Minibinder changes against a Micrococcaceae dihydrofolate reductase

Target, dihydrofolate reductase from Micrococcaceae: MSAAGSPDGRELASQIGMVWAQTSQGVIGRDGTMPWHVPEDLKHFSALTTGHPVIMGRKTWESFPEKYRPLPGRTNIVVTRQEGWAGTPEAEGAVVVSSLDEALLESQFAPGNAMVWIVGGGEIYRQSMELADVAVVTVIDSDTDGDTYAPELGERWELASSEPDEGWLESKSGTNYRITTWRRTED

Starting minibinder, 91 residues: MFELSKEELEKVLEEVVKEYPGFEELKEVLLKKLDELGPEEVFKDPSVIQALDIQFLFQPPEVFFKVLEELAKVNPGFKEQLEMYKEIYDD

The predicted pose of the binder on its target:
């Protein structure tokens, strides 16, 4: 995959990131919702991804309220093998592709493609583990139950930073959280 | 703490939705959950929280805060929500 040219003539290769929030036990969802209230994480997600292409599966796309699809300020690339979906009203505003490889190629035509964010769901995260350079994971201090779980970062992933360095931030909602950044090592 | 008449809240929400149709889902979820849970628990319900967070995330800030200010005039729970989101927004 060739890098998009930059205004100063140097070649750029996209950095690929994954981003999600989970509880300490790995829960990312319950009945189609996030079973915690940390609005700071929503602001963080928006700040991290706005201005860059985002890649997601069809179910993640459909989990956003229809009137707010596509996510503003971001090229929304949706991976699905469902035939005919691209022609439906549900797909309006999405750049539809059939694989993660195609999504990465398509992202090279989008604004802000020096960084590309994978925003879910679980199947897309799983495919991305071997390709992504960074994972930004918010950890919510909650023991709530869930039916949807985060991917496990493999042995090749190392914690690069945590905000705060130690302990927790306290959301204005009262829930403790922290934001961790992980980078894949070369072995 | 004054208890909110559901009728007063519904009236304000109908005027809000008339001007800002994006708030329709918040109105529907909030009124349903208010019936089910009452005024002390409604703002802890996951679907109400999600509906508010979606508005916080996607509405222009001036619209979001204007709407919450109107709702706070008739519901003390919205005053708490307004203060929380304002602190987060102002960072």
């Amino acid at each position: 995959m060739s890098a998009a040219g930059s205004p100063d003539g140097r070649e750029l290769a996209s950095q690929i990131g994954m981003v999600w929030a989970q509880t300490s036990q790995g829960v990312i969802g319950r009945d189609g919702t996030m079973p915690w209230h940390v609005p700071e994480d929503l602001k963080h997600f928006s700040a991290l991804t706005t201005g860059h292409p985002v890649i997601m599966g069809r179910k993640t796309w459909e989990s956003f309220p229809e009137k707010y699809r596509p996510l503003p300020g971001r090229t929304n690339i949706v991976v699905t093998r469902q035939e005919g979906w691209a022609g439906t009203p549900e797909a309006e505003g999405a750049v539809v592709v059939s694989s993660l490889d195609e999504a990465l190629l398509e992202s090279q035509f989008a604004p802000g493609n020096a960084m590309v964010w994978i925003v879910g769901g679980g199947e897309i995260y799983r495919q991305s583990m071997e390709l992504a350079d960074v994972a930004v994971v918010t950890v919510i201090d909650s023991d709530t139950d869930g039916d949807t779980y985060a991917p496990e970062l493999g042995e090749r992933w190392e914690l690069a930073s945590s905000e705060p360095d130690e302990g927790w931030l306290e959301s204005k909602s009262g829930t403790n959280y922290r934001i961790t950044t992980w980078r894949r090592t070369e072995d | 703490m004054f208890e909110l008449s559901k009728e007063e809240l519904e009236k304000v929400l109908e005027e809000v939705v008339k001007e800002y149709p994006g708030f329709e889902e918040l109105k529907e979820v909030l009124l349903k959950k208010l019936d089910e849970l009452g005024p002390e628990e409604v703002f802890k319900d996951p679907s109400v929280i999600q509906a508010l967070d979606i508005q916080f995330l996607f509405q222009p800030p001036e619209v979001f805060f204007k709407v919450l200010e109107e709702l706070a005039k008739v519901n003390p729970g919205f005053k708490e929500q307004l203060e929380m989101y304002k602190e987060i927004y102002d960072d």

The target site combines helical residues, including P39, E40, L42, K43, F45, K67 and Y68, with loop residues such as T33 to H37, F64, P65, L71, P72 and K172. The starting binder meets it mainly through helices 3 and 5. All structures and binding effects here are computed predictions, with no experimental measurement behind them. Each mutant is compared with its parent, the best design up to that point, and changes are always in the binder.

The first mutant changes F to H at position 56 in helix 3, where the phenyl ring rests on target P39. It is predicted to outperform the parent by a wide margin and becomes the new parent. H56 touches both target P39 and L42. Binder L57 gains target F45 and binder Y89 gains target K43, while binder Q59 loses its hydrogen bond to target Y68. The smaller, more polar ring may let the helix settle more closely.

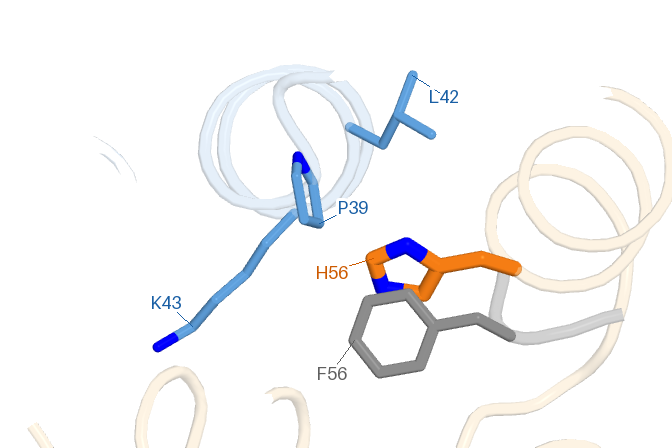
F to H at position 56 beside target P39, L42 and K43, with the old side chain gray, the new one orange and target residues blue. These views use one predicted model apiece and draw its polar contacts as dashes; the discussion ignores those that don't recur across predictions.

Next come P to Q at position 21, L to K at 57 and M to Q at 84. Loop residue P21 has a backbone hydrogen bond to target K67, L57 lies against target F45, and M84 in helix 5 touches target K172. The computed effect on binding is strongly unfavorable, and the parent stays. No reliable binding pose emerges. A charge beside F45 could be costly, though the three changes cannot be separated.

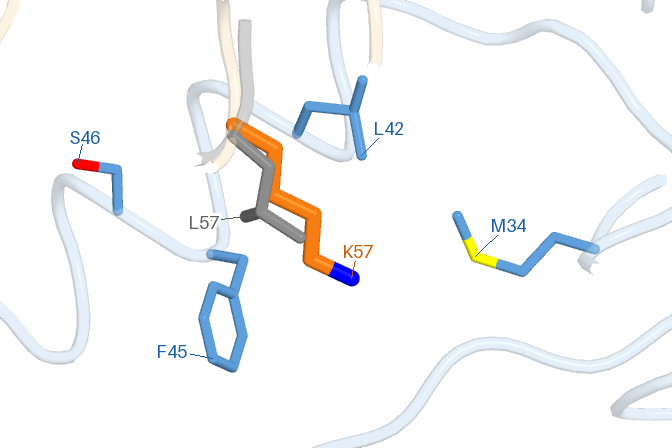
L to K at position 57, with target M34, L42, F45 and S46.

Another mutant combines D to E at position 53, F to A at 58 and Y to W at 89. In helix 3, D53 hydrogen-bonds to target H37 and touches L42, while F58 covers target F64, P65, Y68 and L71. Y89 in helix 5 leans on target K43. Predicted affinity sinks far below the parent's, and the binder's placement becomes uncertain. Alanine cannot cover the surface a ring does, but any of the changes may contribute.

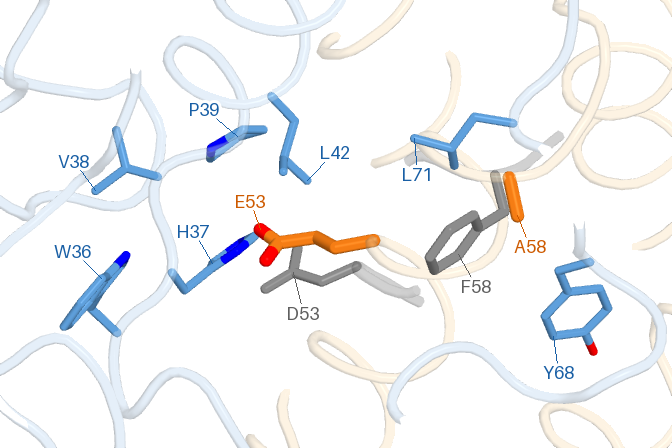
D to E at position 53 and F to A at 58, with target H37, L42, Y68 and L71.

L to D at position 57 and F to I at 58 alter the neighbors facing target F45 and the patch around target Y68. As a result, much of the predicted affinity is lost. The complex has no dependable arrangement. Burying a carboxylate against a nonpolar surface is one plausible cause, and reshaping position 58 is another.

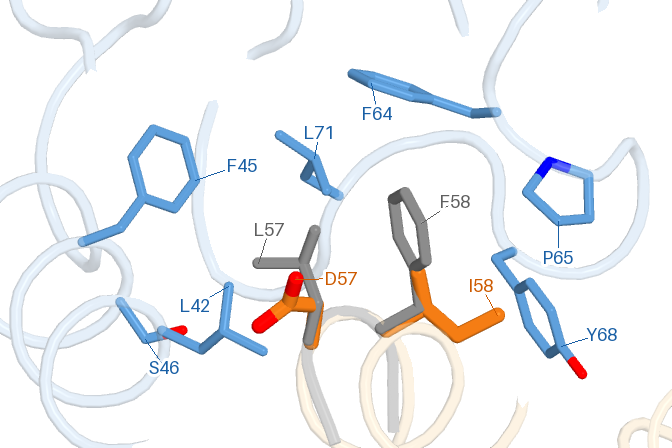
L to D at position 57 and F to I at 58, overlaid on the parent's pose, with target F45, F64, Y68 and L71.

F to G at position 58 removes the side chain lying on target F64, P65, Y68 and L71. This change badly hurts modelled binding. G58 only grazes target Y68, L71 and P72. It likely leaves the hydrophobic patch unfilled, and glycine may also loosen the helix.

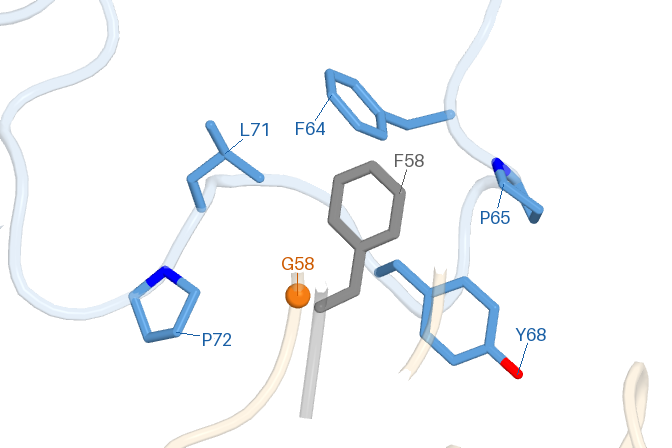
F to G at position 58, with target F64, P65, Y68, L71 and P72.

P to E at position 21 and M to W at 84 replace the residues that contact target K67 and K172. The pair sharply reduces predicted affinity, and no clear docking mode is found. Losing proline may relax the loop, or tryptophan may be too bulky, but neither is tested alone.

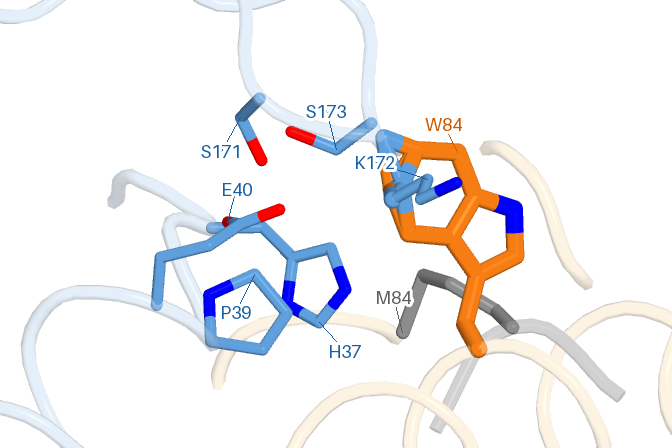
M to W at position 84, with target P39, E40 and K172.

The next mutant carries I to M at position 49, Q to L at 50 and D to K at 91. In helix 3, I49 sits on target H37 and Q50 brushes target T33 and M34, while terminal D91 lightly touches target K172. The parent is expected to remain much the better binder. The mutant's pose is unresolved. Lysine at 91 could repel target K172, although such light contacts say little about the cause.

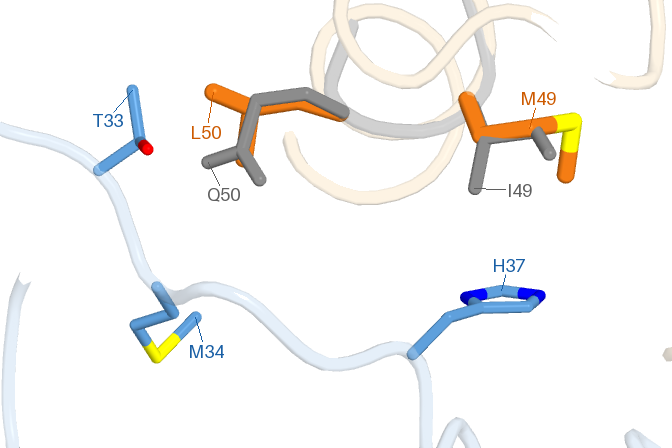
I to M at position 49 and Q to L at 50, overlaid on the parent's pose, with target T33, M34 and H37.

D to E at position 53 is now made alone, lengthening the residue that hydrogen-bonds to target H37 and touches L42. The predicted effect is heavily unfavorable, with no trustworthy pose. Since the charge is unchanged, this spot probably depends on aspartate's short reach. This change could by itself account for the earlier triple mutant's result.

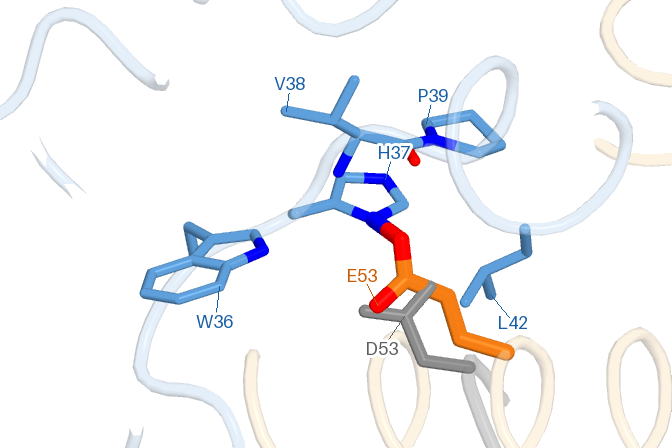
D to E at position 53, with target W36, H37, P39 and L42.

F to I at position 58, also alone, replaces the ring on target F64, P65, Y68 and L71. This mutant's computed affinity falls well below the parent's. I58 keeps target Y68 and picks up P72, but loses the rest of the patch. Hydrophobicity alone seems insufficient, perhaps because a side chain branched next to the backbone cannot reach far enough in.

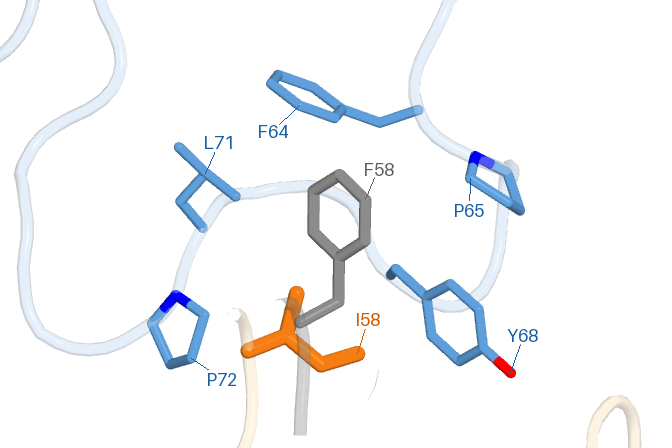
F to I at position 58, with target F64, P65, Y68, L71 and P72.

E to Y at position 25 comes with I to R at 88. E25 in helix 2 skims target P65 and Y68. I88 in helix 5 nestles against target P39, E40 and K172, with a backbone hydrogen bond to target K43. Together the changes cost a great deal of predicted affinity, and the binder finds no definite position. Arginine between target lysines is a plausible liability, though the tyrosine may matter too.

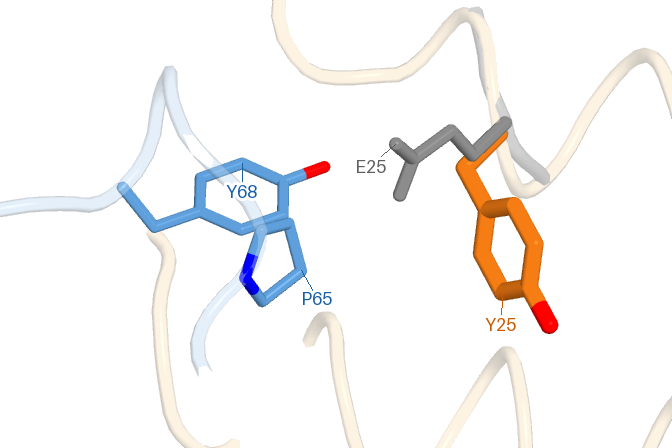
E to Y at position 25, overlaid on the parent's pose, with target P65 and Y68.

Q to T at position 50 shortens the residue near target T33 and M34, while H to F at 56 restores the starting ring beside target P39 and L42. The combination severely hurts predicted binding and leaves the pose in doubt. This agrees with the earlier preference for H56, although threonine may add its own penalty.

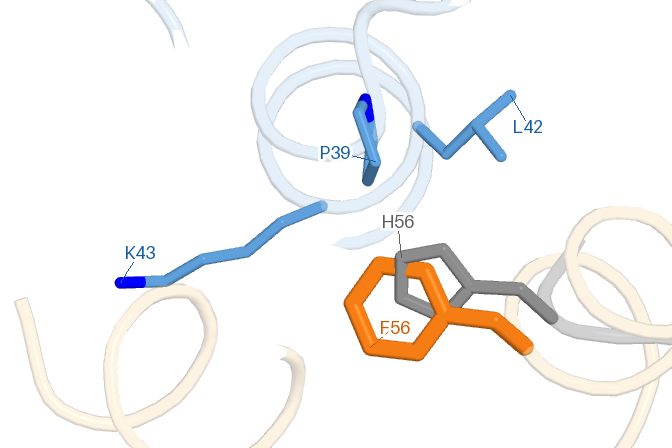
H to F at position 56, with target P39, L42 and K43.

Y to W at position 89, on its own, enlarges the ring resting on target K43. The change greatly reduces expected affinity, and no convincing complex forms. The indole may fit poorly where tyrosine lies along the lysine, but that modest contact hardly explains so large an effect.

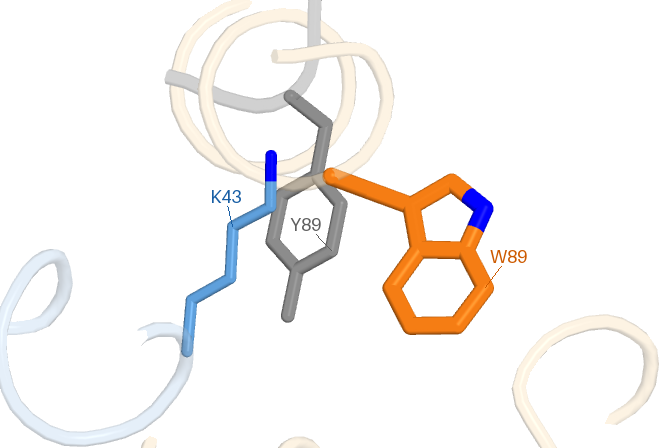
Y to W at position 89, with target K43.

A further mutant has E to K at position 25, L to M at 57 and F to Y at 58. The old residues respectively graze target P65 and Y68, touch target F45, and cover the patch around target Y68. The parent is predicted to bind far better. K25 makes no lasting contact, M57 touches target L42 and F45, and Y58 keeps the whole patch. Binder Q59 regains its hydrogen bond to target Y68, while binder H56 loses target L42. With so much preserved, the contacts do not explain the drop.

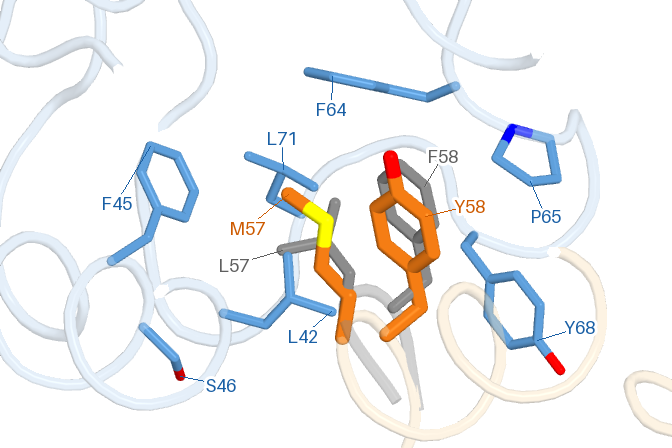
L to M at position 57 and F to Y at 58, with target L42, F45, F64, Y68 and L71.

L to I at position 57 swaps the residue on target F45 for its isomer. The modelled effect on binding is very unfavorable. I57 touches target L42 instead of F45, suggesting that side-chain shape matters here even when size and hydrophobicity are kept.

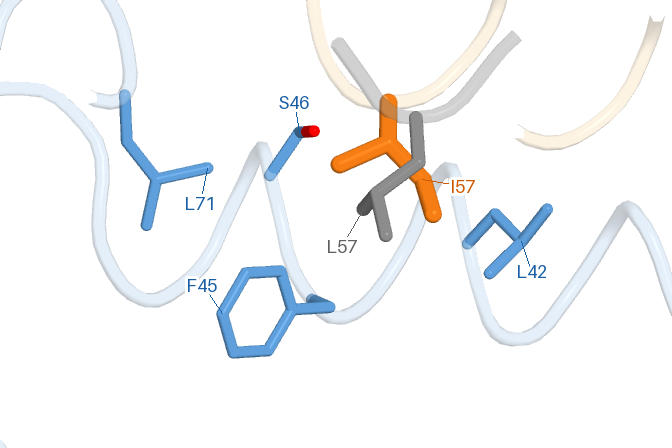
L to I at position 57, with target L42, F45, S46 and L71.

Q to G at position 55 is paired with F to L at 58, both in helix 3. Q55 hydrogen-bonds to target Y68, and F58 spans target F64, P65, Y68 and L71. Predicted affinity rises above the parent's, and both changes carry forward. G55 scarcely meets target Y68, while L58 holds F64, Y68 and L71. Binder F23, Q50 and L57 gain contacts with target Y68, T33 and L42, respectively. Removing glutamine may make room around Y68, and leucine appears to reach where isoleucine does not, but neither change can take sole credit.

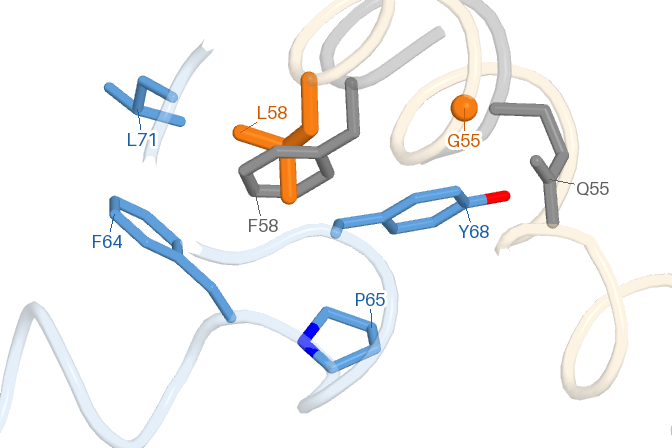
Q to G at position 55 and F to L at 58, with target F64, P65, Y68 and L71.

On this parent, helix 3 receives P to M at position 46, I to L at 49 and L to F at 58. P46 has no stable target contact, I49 lies on target H37, and L58 touches target F64, Y68 and L71. Predicted affinity is gained, making this mutant the parent. M46 brushes target W36 and H37, L49 keeps H37, and F58 recovers target P65. Binder E87 gains packing with target K172, while binder F23 loses target Y68. Fuller coverage of the patch may help, though the gain belongs to the set. The return of F58 hints that G55 drove the previous improvement.

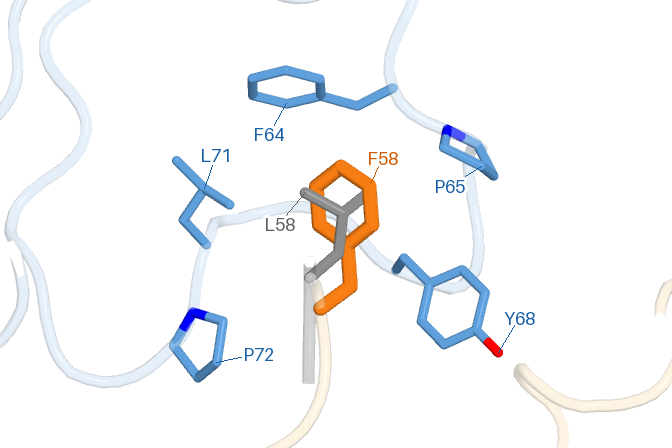
L to F at position 58, with target F64, P65, Y68, L71 and P72.

D to H at position 53 replaces the acid that hydrogen-bonds to target H37 and sits against H37 and L42. The change hurts computed binding considerably, and the pose cannot be assigned with confidence. As with glutamate, a larger side chain probably disturbs a closely spaced polar contact.

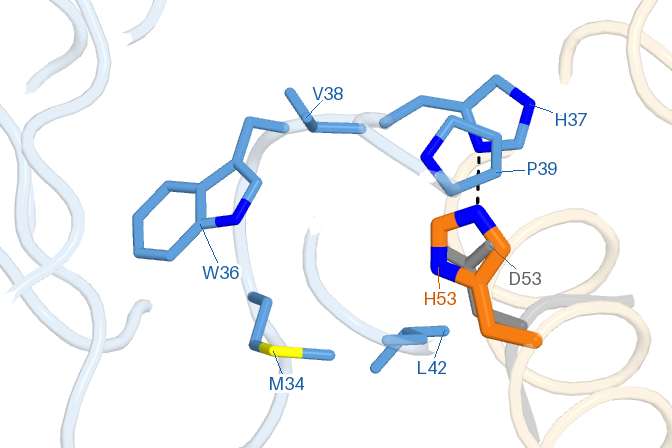
D to H at position 53, with target W36, H37, P39 and L42.

G to M at position 22 is combined with D to L at 53 and F to M at 58. Loop residue G22 makes a backbone hydrogen bond to target Y68, D53 bonds to target H37, and F58 fills the hydrophobic patch. The changes greatly reduce predicted affinity, with no settled pose, so the parent stays. Leucine cannot supply aspartate's hydrogen bond, although either methionine could also contribute.

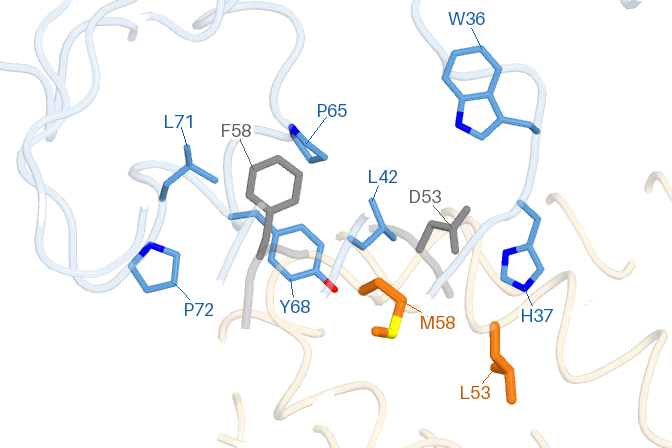
D to L at position 53 and F to M at 58, overlaid on the parent's pose, with target H37, L42, Y68 and L71.

The best design overall carries M46, L49, G55, H56 and the original F58. It has a confidently modelled interface and is predicted to bind far better than the start.

Final sequence: MFELSKEELEKVLEEVVKEYPGFEELKEVLLKKLDELGPEEVFKDMSVLQALDIGHLFQPPEVFFKVLEELAKVNPGFKEQLEMYKEIYDD

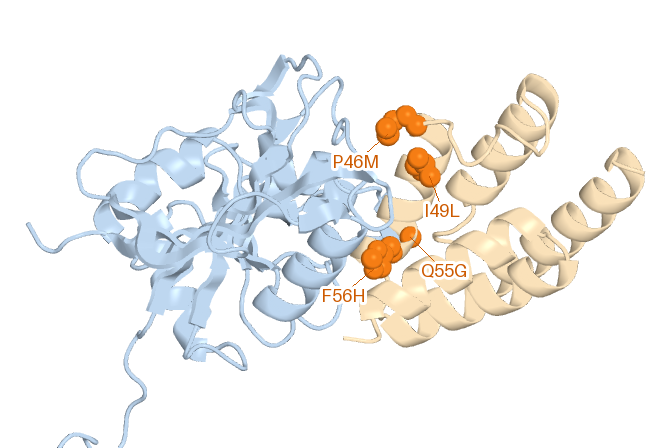
The final complex, with the target pale blue, the binder pale orange and side chains that differ from the start as orange spheres.

The predictions favor an interface centered on binder helix 3. It needs a short acid, D53, at target H37, the compact polar ring of H56 at target P39 and L42, and leucine at 57 against target L42 and F45. Position 58 needs a hydrophobe that reaches target F64, Y68 and L71: phenylalanine, or leucine when accompanied by G55. The support for M46, L49 and G55 comes only from combined changes.

Around this core, binder Q50 hydrogen-bonds to target T33 and the M34 backbone, and the binder G22 backbone bonds to target Y68. Helix 5 supplies hydrophobic and aromatic side chains, with M84, Y85, I88 and Y89 against target P39, E40, K43 and K172. The binder's acidic E87 and D91 form salt bridges with target K172 and K43, respectively.

The predictions argue against larger residues at 53, isoleucine at 57 or 58, glycine at 58 and tryptophan at 89. Charges at 57 and arginine at 88 also look risky, though they appear only alongside other changes. Even conservative swaps can carry a large predicted cost here, so side-chain length and branching deserve as much attention as chemical class.